Engineer: A lone arginine sits among the acidic side chains of this site on a phage tail assembly protein.

The target sequence is: MIDPNKTFDLKAPFEHEGETYSQVRLRRPKGRELREMRNAAGRPNAAAGDIYFKAYATLSELPEAVFDEMDGVDVRQIEAWLDSLLGN

The starting minibinder, 71 residues long, is: SASPEEIERLRQGFEQLRQVFFQAIMQAFEEARENGLAEEAREPLFEMEQAQRKILRKLRKRIEELAAQAQ

This is the structural model for those sequences.
């Protein structure tokens, strides 16, 4: 049985707009979402950062700004997880 | 209706509560990690963060309503 969410404990908890973040939870993308992201990321003019950060926001139900303010070490672990799902 | 002075006290109390909430999470987060309990603390910390957001959003909304009524 597969947990529908992936939980990331932040190495650098932070505060954004008065709200505390010590962990974030992302649901697994559906197959259609993975296909759309993979196709978009494979284009020669792809805006990979925008694609990934929009995905983080969608899957977590948090604003993109939360991930914009998150420490890079924590963003990197989320990115690696998503990359594993995309086959990168 | 609330006076400007009462509204300002409420805003100051809100900021103090927000700081207490943040420190509580940071303290619990640090203590759990120091004692090797990060996995066990994961769910309670998440629930605490969600509850704090709900409380702060409700309180902020009420203060804004009172401030608007005082105008």
């Amino acid at each position: 049985m597969i947990d529908p969410n992936k939980t990331f404990d932040l190495k650098a908890p932070f505060e954004h707009e008065g709200e505390t973040y010590s962990q974030v939870r992302l649901r697994r993308p559906k197959g259609r979402e993975l296909r759309e992201m993979r196709n978009a990321a494979g284009r020669p003019n792809a805006a990979a950062g925008d694609i990934y950060f929009k995905a983080y926001a969608t899957l977590s139900e948090l604003p993109e700004a939360v991930f914009d303010e998150m420490d890079g070490v924590d963003v990197r672990q989320i990115e690696a997880w998503l990359d594993s799902l995309l086959g990168n | 209706s609330a006076s400007p002075e009462e509204i300002e006290r409420l805003r100051q109390g809100f900021e103090q509560l927000r700081q207490v909430f943040f420190q509580a999470i940071m303290q619990a987060f640090e203590e759990a990690r120091e004692n090797g309990l990060a996995e066990e603390a994961r769910e309670p910390l998440f629930e605490m963060e969600q509850a704090q957001r709900k409380i702060l959003r409700k309180l902020r909304k009420r203060i804004e309503e009172l401030a608007a009524q005082a105008q």

Analyst: All structures and binding outcomes here are computed rather than measured.

Engineer: Should the binder changes Arg33Leu and Phe46Gln go into affinity maturation together?

Analyst: No, they are predicted to undermine binding. They remove a charge from helix 1 and an aromatic ring from helix 2. Neither the start nor the variant docks reliably, so contacts cannot explain it. The start remains our reference, the design to beat.

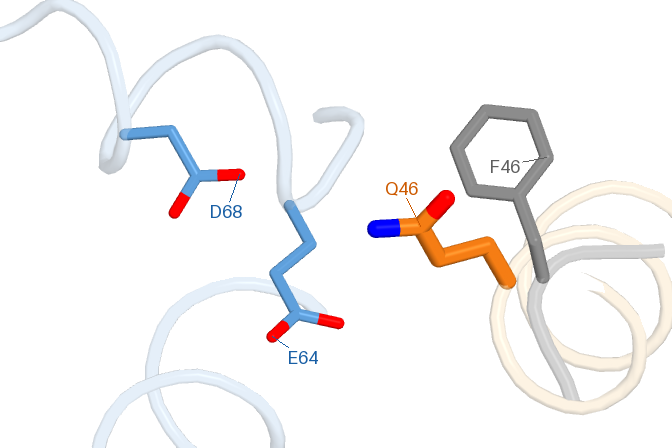
Phe46Gln near target Glu64 and Asp68, with the old binder laid onto the new pose, the old side chain gray, the new one orange and target residues blue. These views use one predicted model apiece and draw its polar contacts as dashes; a bond that most other predictions lack is treated as absent in the text.

Engineer: Does Met26Gln give the target a stronger partner?

Analyst: No, a weaker one is predicted. This helix 1 side chain turns polar, but the binder's placement stays too uncertain to suggest a cause.

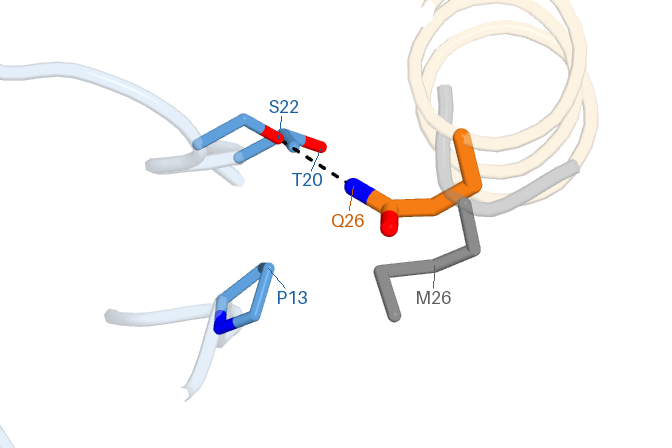
Met26Gln with target Pro13, Thr20 and Ser22.

Engineer: Judge Arg18Ala with Met26Gln: does binding drop?

Analyst: No, predicted binding climbs, and this becomes the reference. A credible pose appears, with helix 1 resting Ala18 on target Gly18, while binder Gln26 touches target Pro13 and hydrogen-bonds to target Ser22. Since Met26Gln alone loses ground, Arg18Ala makes the difference here, perhaps because a small side chain lets the helix approach the glycine loop.

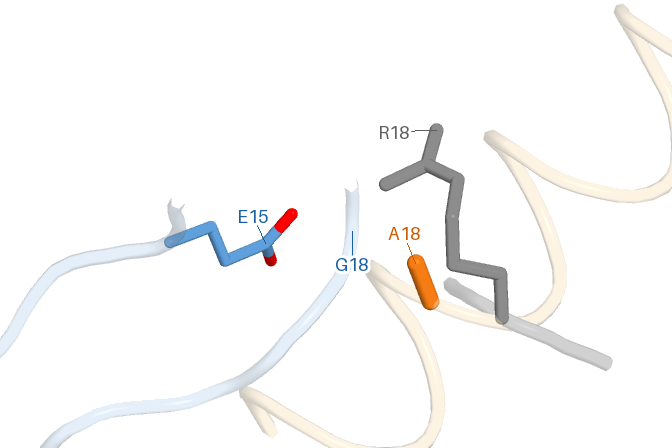
Arg18Ala with target Glu15 and Gly18.

Engineer: I only have budget for improvements. Does Glu43Tyr with Phe46Glu qualify?

Analyst: It doesn't; predicted binding falls sharply. On the reference's helix 2, Glu43 forms a salt bridge with target Arg25, and binder Phe46 lies against target Gln23 and Arg25. The variant has no dependable pose, and either change could be responsible.

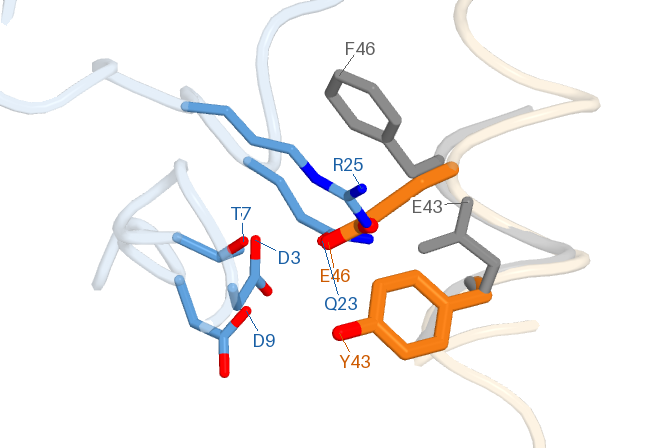
Glu43Tyr and Phe46Glu laid onto the earlier pose, with target Asp9, Gln23 and Arg25.

Engineer: Should Arg33Lys with Lys61Glu go forward?

Analyst: Yes, the pair is predicted to boost binding and joins the reference. Neither position, on helices 1 and 2 respectively, keeps steady contact with the target before or after. Binder Gln52 gains hydrogen bonds to target Thr20 and the Gly18 backbone, so the benefit may be indirect, and neither change alone can claim it.

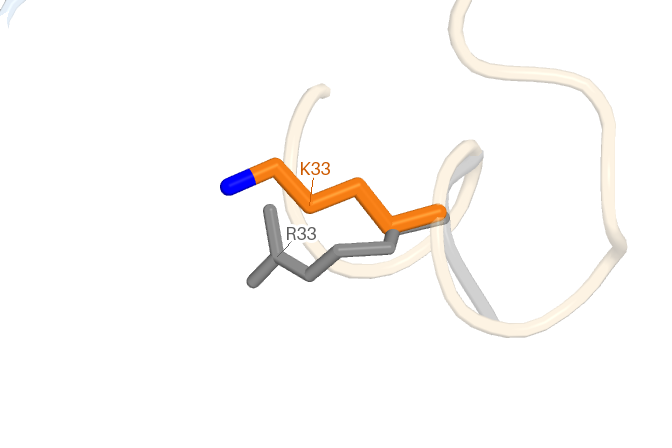
Arg33Lys, with no target residue close enough to draw.

Engineer: Could you check whether Phe22Ile makes a stronger partner?

Analyst: No, a far weaker one is predicted. On helix 1, Phe22 nestles against target Pro13, Phe14, Glu15 and Thr20. With isoleucine the docking becomes uncertain, probably because a shorter, branched side chain cannot cover that patch as a flat ring does.

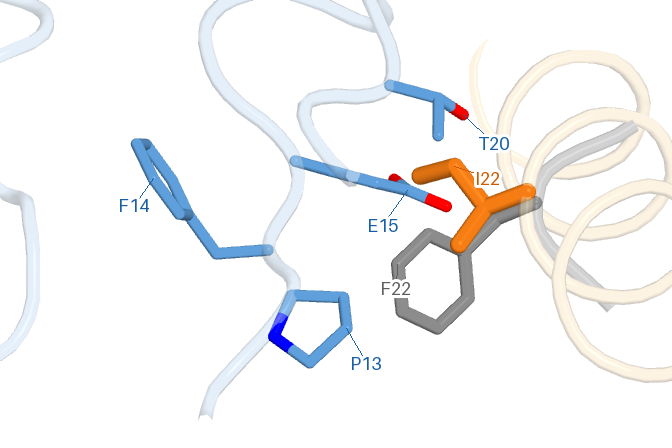
Phe22Ile laid onto the earlier pose, with target Pro13, Phe14, Glu15 and Thr20.

Engineer: And with Phe22Tyr, does binding drop?

Analyst: Yes, modelled binding drops. Tyrosine keeps the same neighbours and adds a hydrogen bond to the target Pro13 backbone, but binder Gln52 loses its bonds to target Gly18 and Thr20. Accommodating the hydroxyl may shift the binder at the other helix's expense.

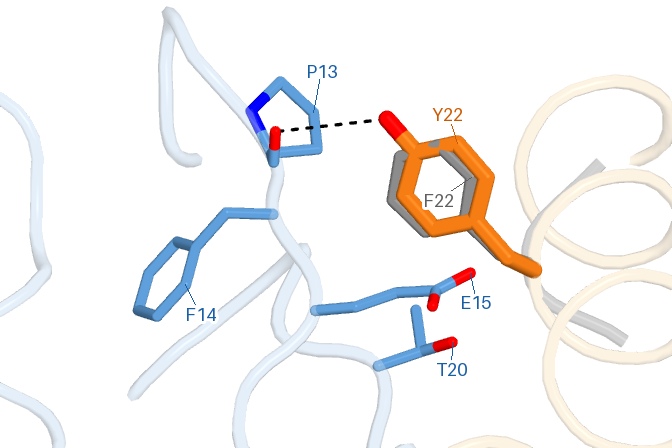
Phe22Tyr with target Pro13, Phe14, Glu15 and Thr20.

Engineer: Does Arg42Gln earn a place in the budget?

Analyst: It doesn't; expected binding goes far down. This helix 2 arginine forms a salt bridge with target Asp9. Glutamine substitutes a hydrogen bond, touches target Thr7 and keeps the backbone bond to target Gln23. Elsewhere, binder Gln52 loses its bond to target Gly18, and binder Arg60 its packing against target Glu17. A neutral partner for Asp9 seems a poor replacement for a charged one.

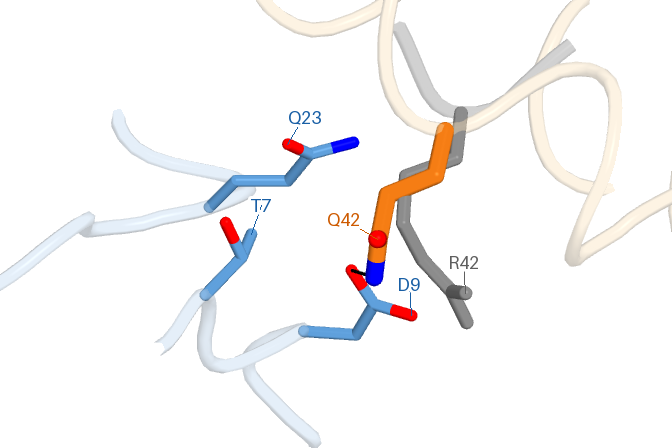
Arg42Gln with target Thr7, Asp9 and Gln23.

Engineer: Should Arg42Ser go into maturation?

Analyst: No, it is predicted to undermine binding severely, and no clear pose remains. Serine is short and uncharged, so losing the salt bridge to target Asp9 is again a plausible cause.

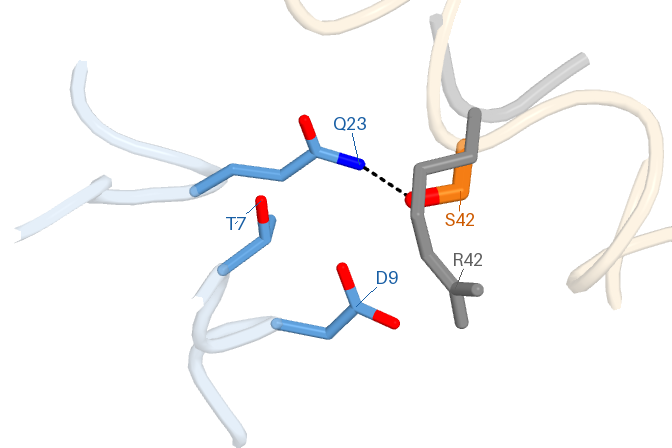
Arg42Ser with target Thr7, Asp9 and Gln23.

Engineer: Is Phe22Trp with Arg42Met a stronger partner than the reference?

Analyst: No, it is predicted to be much weaker, and it cannot be placed reliably. Tryptophan may be too bulky for the patch around target Pro13, and methionine offers target Asp9 no charge. This trial cannot separate the two.

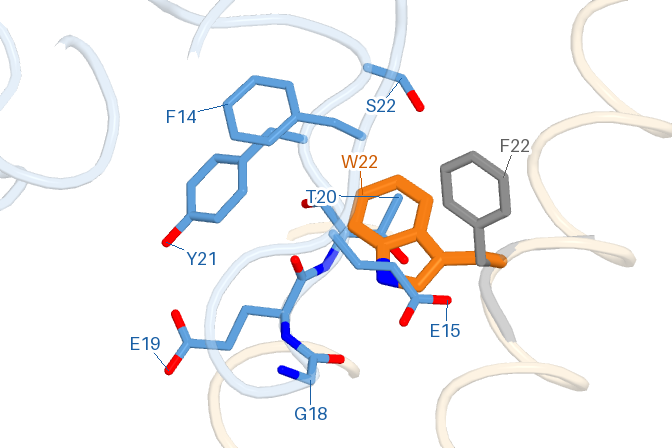
Phe22Trp laid onto the earlier pose, with target Phe14, Glu15, Thr20 and their neighbours.

Engineer: Judge Phe46Leu: does binding drop?

Analyst: Yes, predicted binding drops steeply, and the pose becomes uncertain. Leucine is still hydrophobic, which suggests that target Gln23 and Arg25 favor the broad face of an aromatic ring.

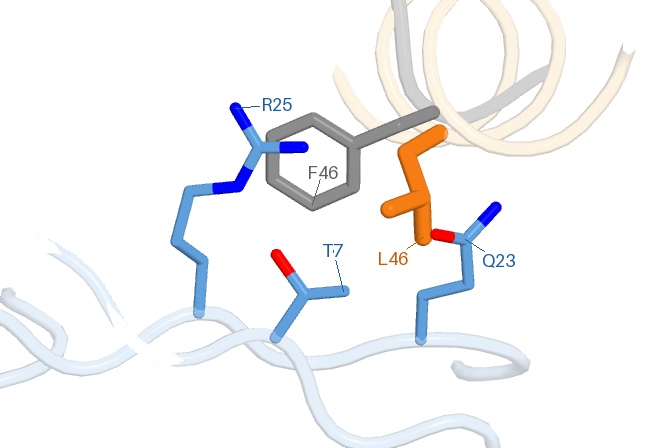
Phe46Leu laid onto the earlier pose, with target Thr7, Gln23 and Arg25.

Engineer: Does Phe29Arg qualify as an improvement?

Analyst: It qualifies; computed binding goes up, making this the reference. On helix 1, phenylalanine touches target Gln23, whereas arginine lies against target Ser22 and hydrogen-bonds to the target Leu10 backbone. Binder Arg42 adds packing against target Thr7 and Asp9, and binder Arg53 gains a salt bridge to target Glu19, though binder Gln52 loses its hydrogen bonds. A long, positive donor plausibly suits this acidic surface.

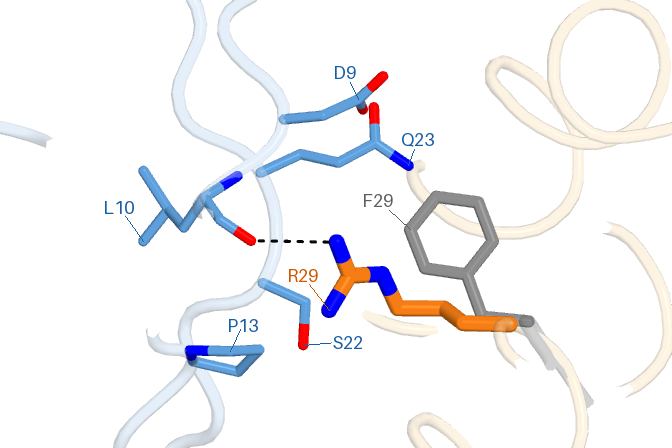
Phe29Arg with target Asp9, Leu10, Ser22 and Gln23.

Engineer: Should Ala18Ser go into maturation?

Analyst: Optional; predicted binding is about the same, so the reference keeps alanine. Serine still sits against target Gly18 and adds hydrogen bonds to that residue's backbone and to target Glu15. These may only repay the cost of shedding water.

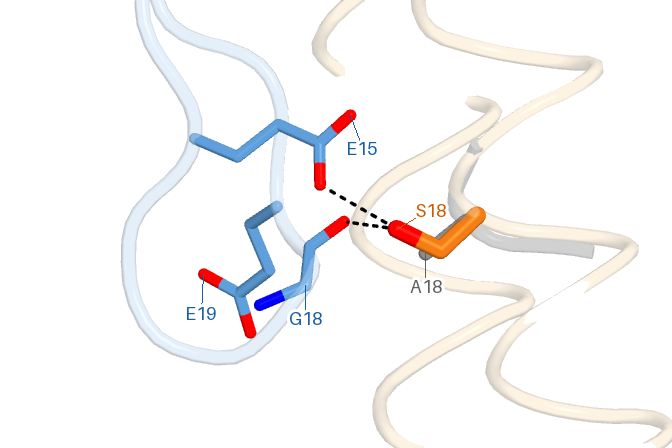
Ala18Ser with target Glu15, Gly18 and Glu19.

Engineer: Does Leu56Met give the target a stronger partner?

Analyst: Yes, a stronger one is predicted, and it becomes the reference. Leucine on helix 2 only grazes target Gly18 and Glu19, while methionine settles against Gly18, probably through its flexible reach. Binder Phe14 now meets target Glu17, and binder Gln52 regains bonds to the target backbone at Gly18 and Thr20. In exchange, binder Arg29 loses its bond to target Leu10, and binder Arg42 its added packing.

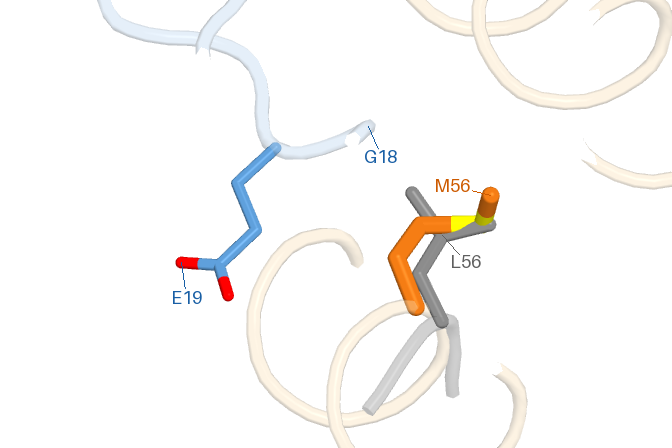
Leu56Met with target Gly18 and Glu19.

Engineer: Judge Glu34Arg with Arg42Gln: does binding drop?

Analyst: No, predicted binding holds roughly steady, and the reference stays. Position 34 on helix 1 has no lasting target contact either way. Binder Gln42 touches target Thr7 and gives up the salt bridge to target Asp9, but binder Arg29 and Lys33 now pair with that aspartate, and Arg29 again bonds to target Leu10. That may explain why glutamine is tolerated here. Glu34Arg cannot take the credit, since the reference has also changed since the earlier Arg42Gln trial.

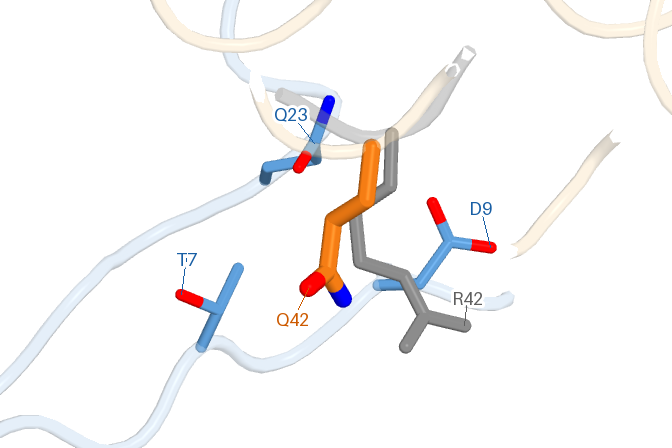
Arg42Gln with target Thr7, Asp9 and Gln23.

Engineer: Does Arg42Asn with Phe46Glu qualify for the budget?

Analyst: It doesn't; modelled binding goes down. Asparagine merely brushes target Asp9 and Gln23, with no salt bridge. Binder Glu46 touches target Gln23 and pairs with target Arg25, but binder Glu43 loses its own bridge to that arginine, and binder Glu49 its bond to the target Gln23 backbone. The new bridge seems only to replace an old one, and either change may account for the loss.

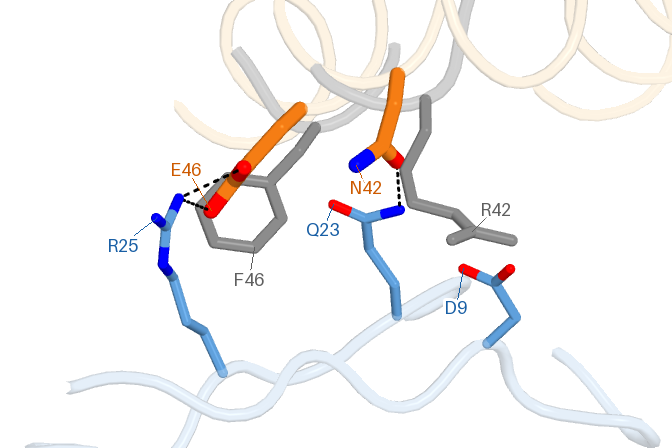
Arg42Asn and Phe46Glu with target Asp9, Gln23 and Arg25.

Engineer: Should Glu49His go forward?

Analyst: No, it is expected to undermine binding. On helix 2, Glu49 lies along target Thr20, Tyr21 and Ser22, hydrogen-bonding to the Ser22 side chain and the backbone of Ser22 and Gln23. Histidine keeps the Ser22 bonds but loses the one to Gln23, and binder Phe46 stops packing against that glutamine. Despite contacts gained elsewhere, a carboxylate seems better at spanning this stretch of backbone.

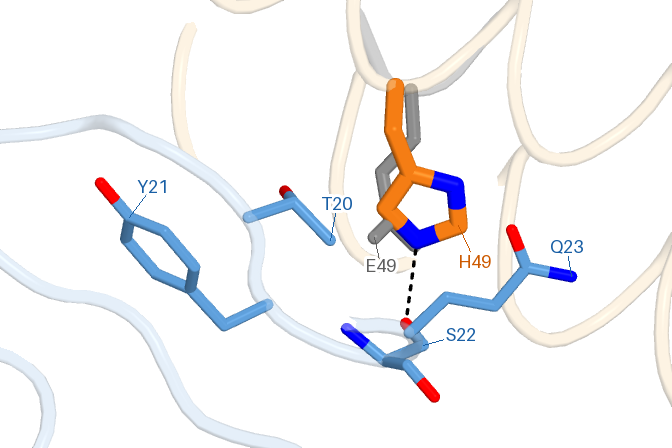
Glu49His with target Thr20, Tyr21, Ser22 and Gln23.

Engineer: Which design comes out best overall?

Analyst: The one carrying Arg18Ala, Met26Gln, Phe29Arg, Arg33Lys, Leu56Met and Lys61Glu. It is predicted to bind far better than the start, with a confidently modelled interface.

Its sequence is: SASPEEIERLRQGFEQLAQVFFQAIQQAREEAKENGLAEEAREPLFEMEQAQRKIMRKLRERIEELAAQAQ

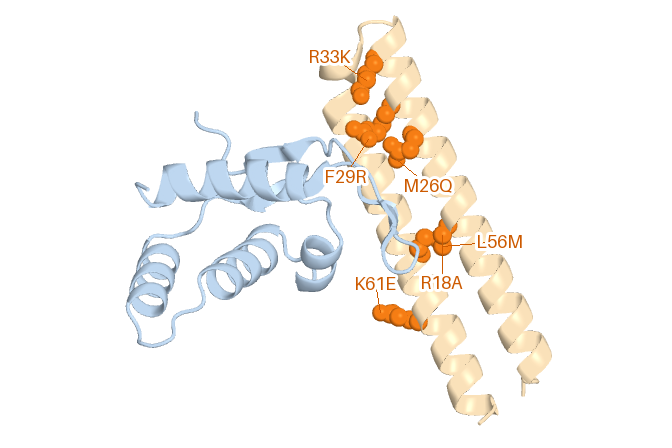
The final complex, with the target pale blue, the binder pale orange and side chains that differ from the start as orange spheres.

Engineer: What does this target want from a binder?

Analyst: On helix 1, the predictions favor a small residue at 18 against target Gly18, phenylalanine at 22 on the patch around target Pro13, and arginine at 29, which joins binder Gln26 beside target Ser22.

On helix 2, they favor Arg42 for target Asp9, the binder's Glu43 and Phe46 around target Arg25, glutamate at 49 for the target backbone, and methionine at 56 against the glycine loop. Binder Gln52, Arg53 and Arg60 add polar contacts along that loop and the adjoining strand.

They argue against arginine at binder position 18, replacing the binder's Phe22 or Phe46 even with similar residues, histidine at 49, and leaving target Asp9 without a positive partner.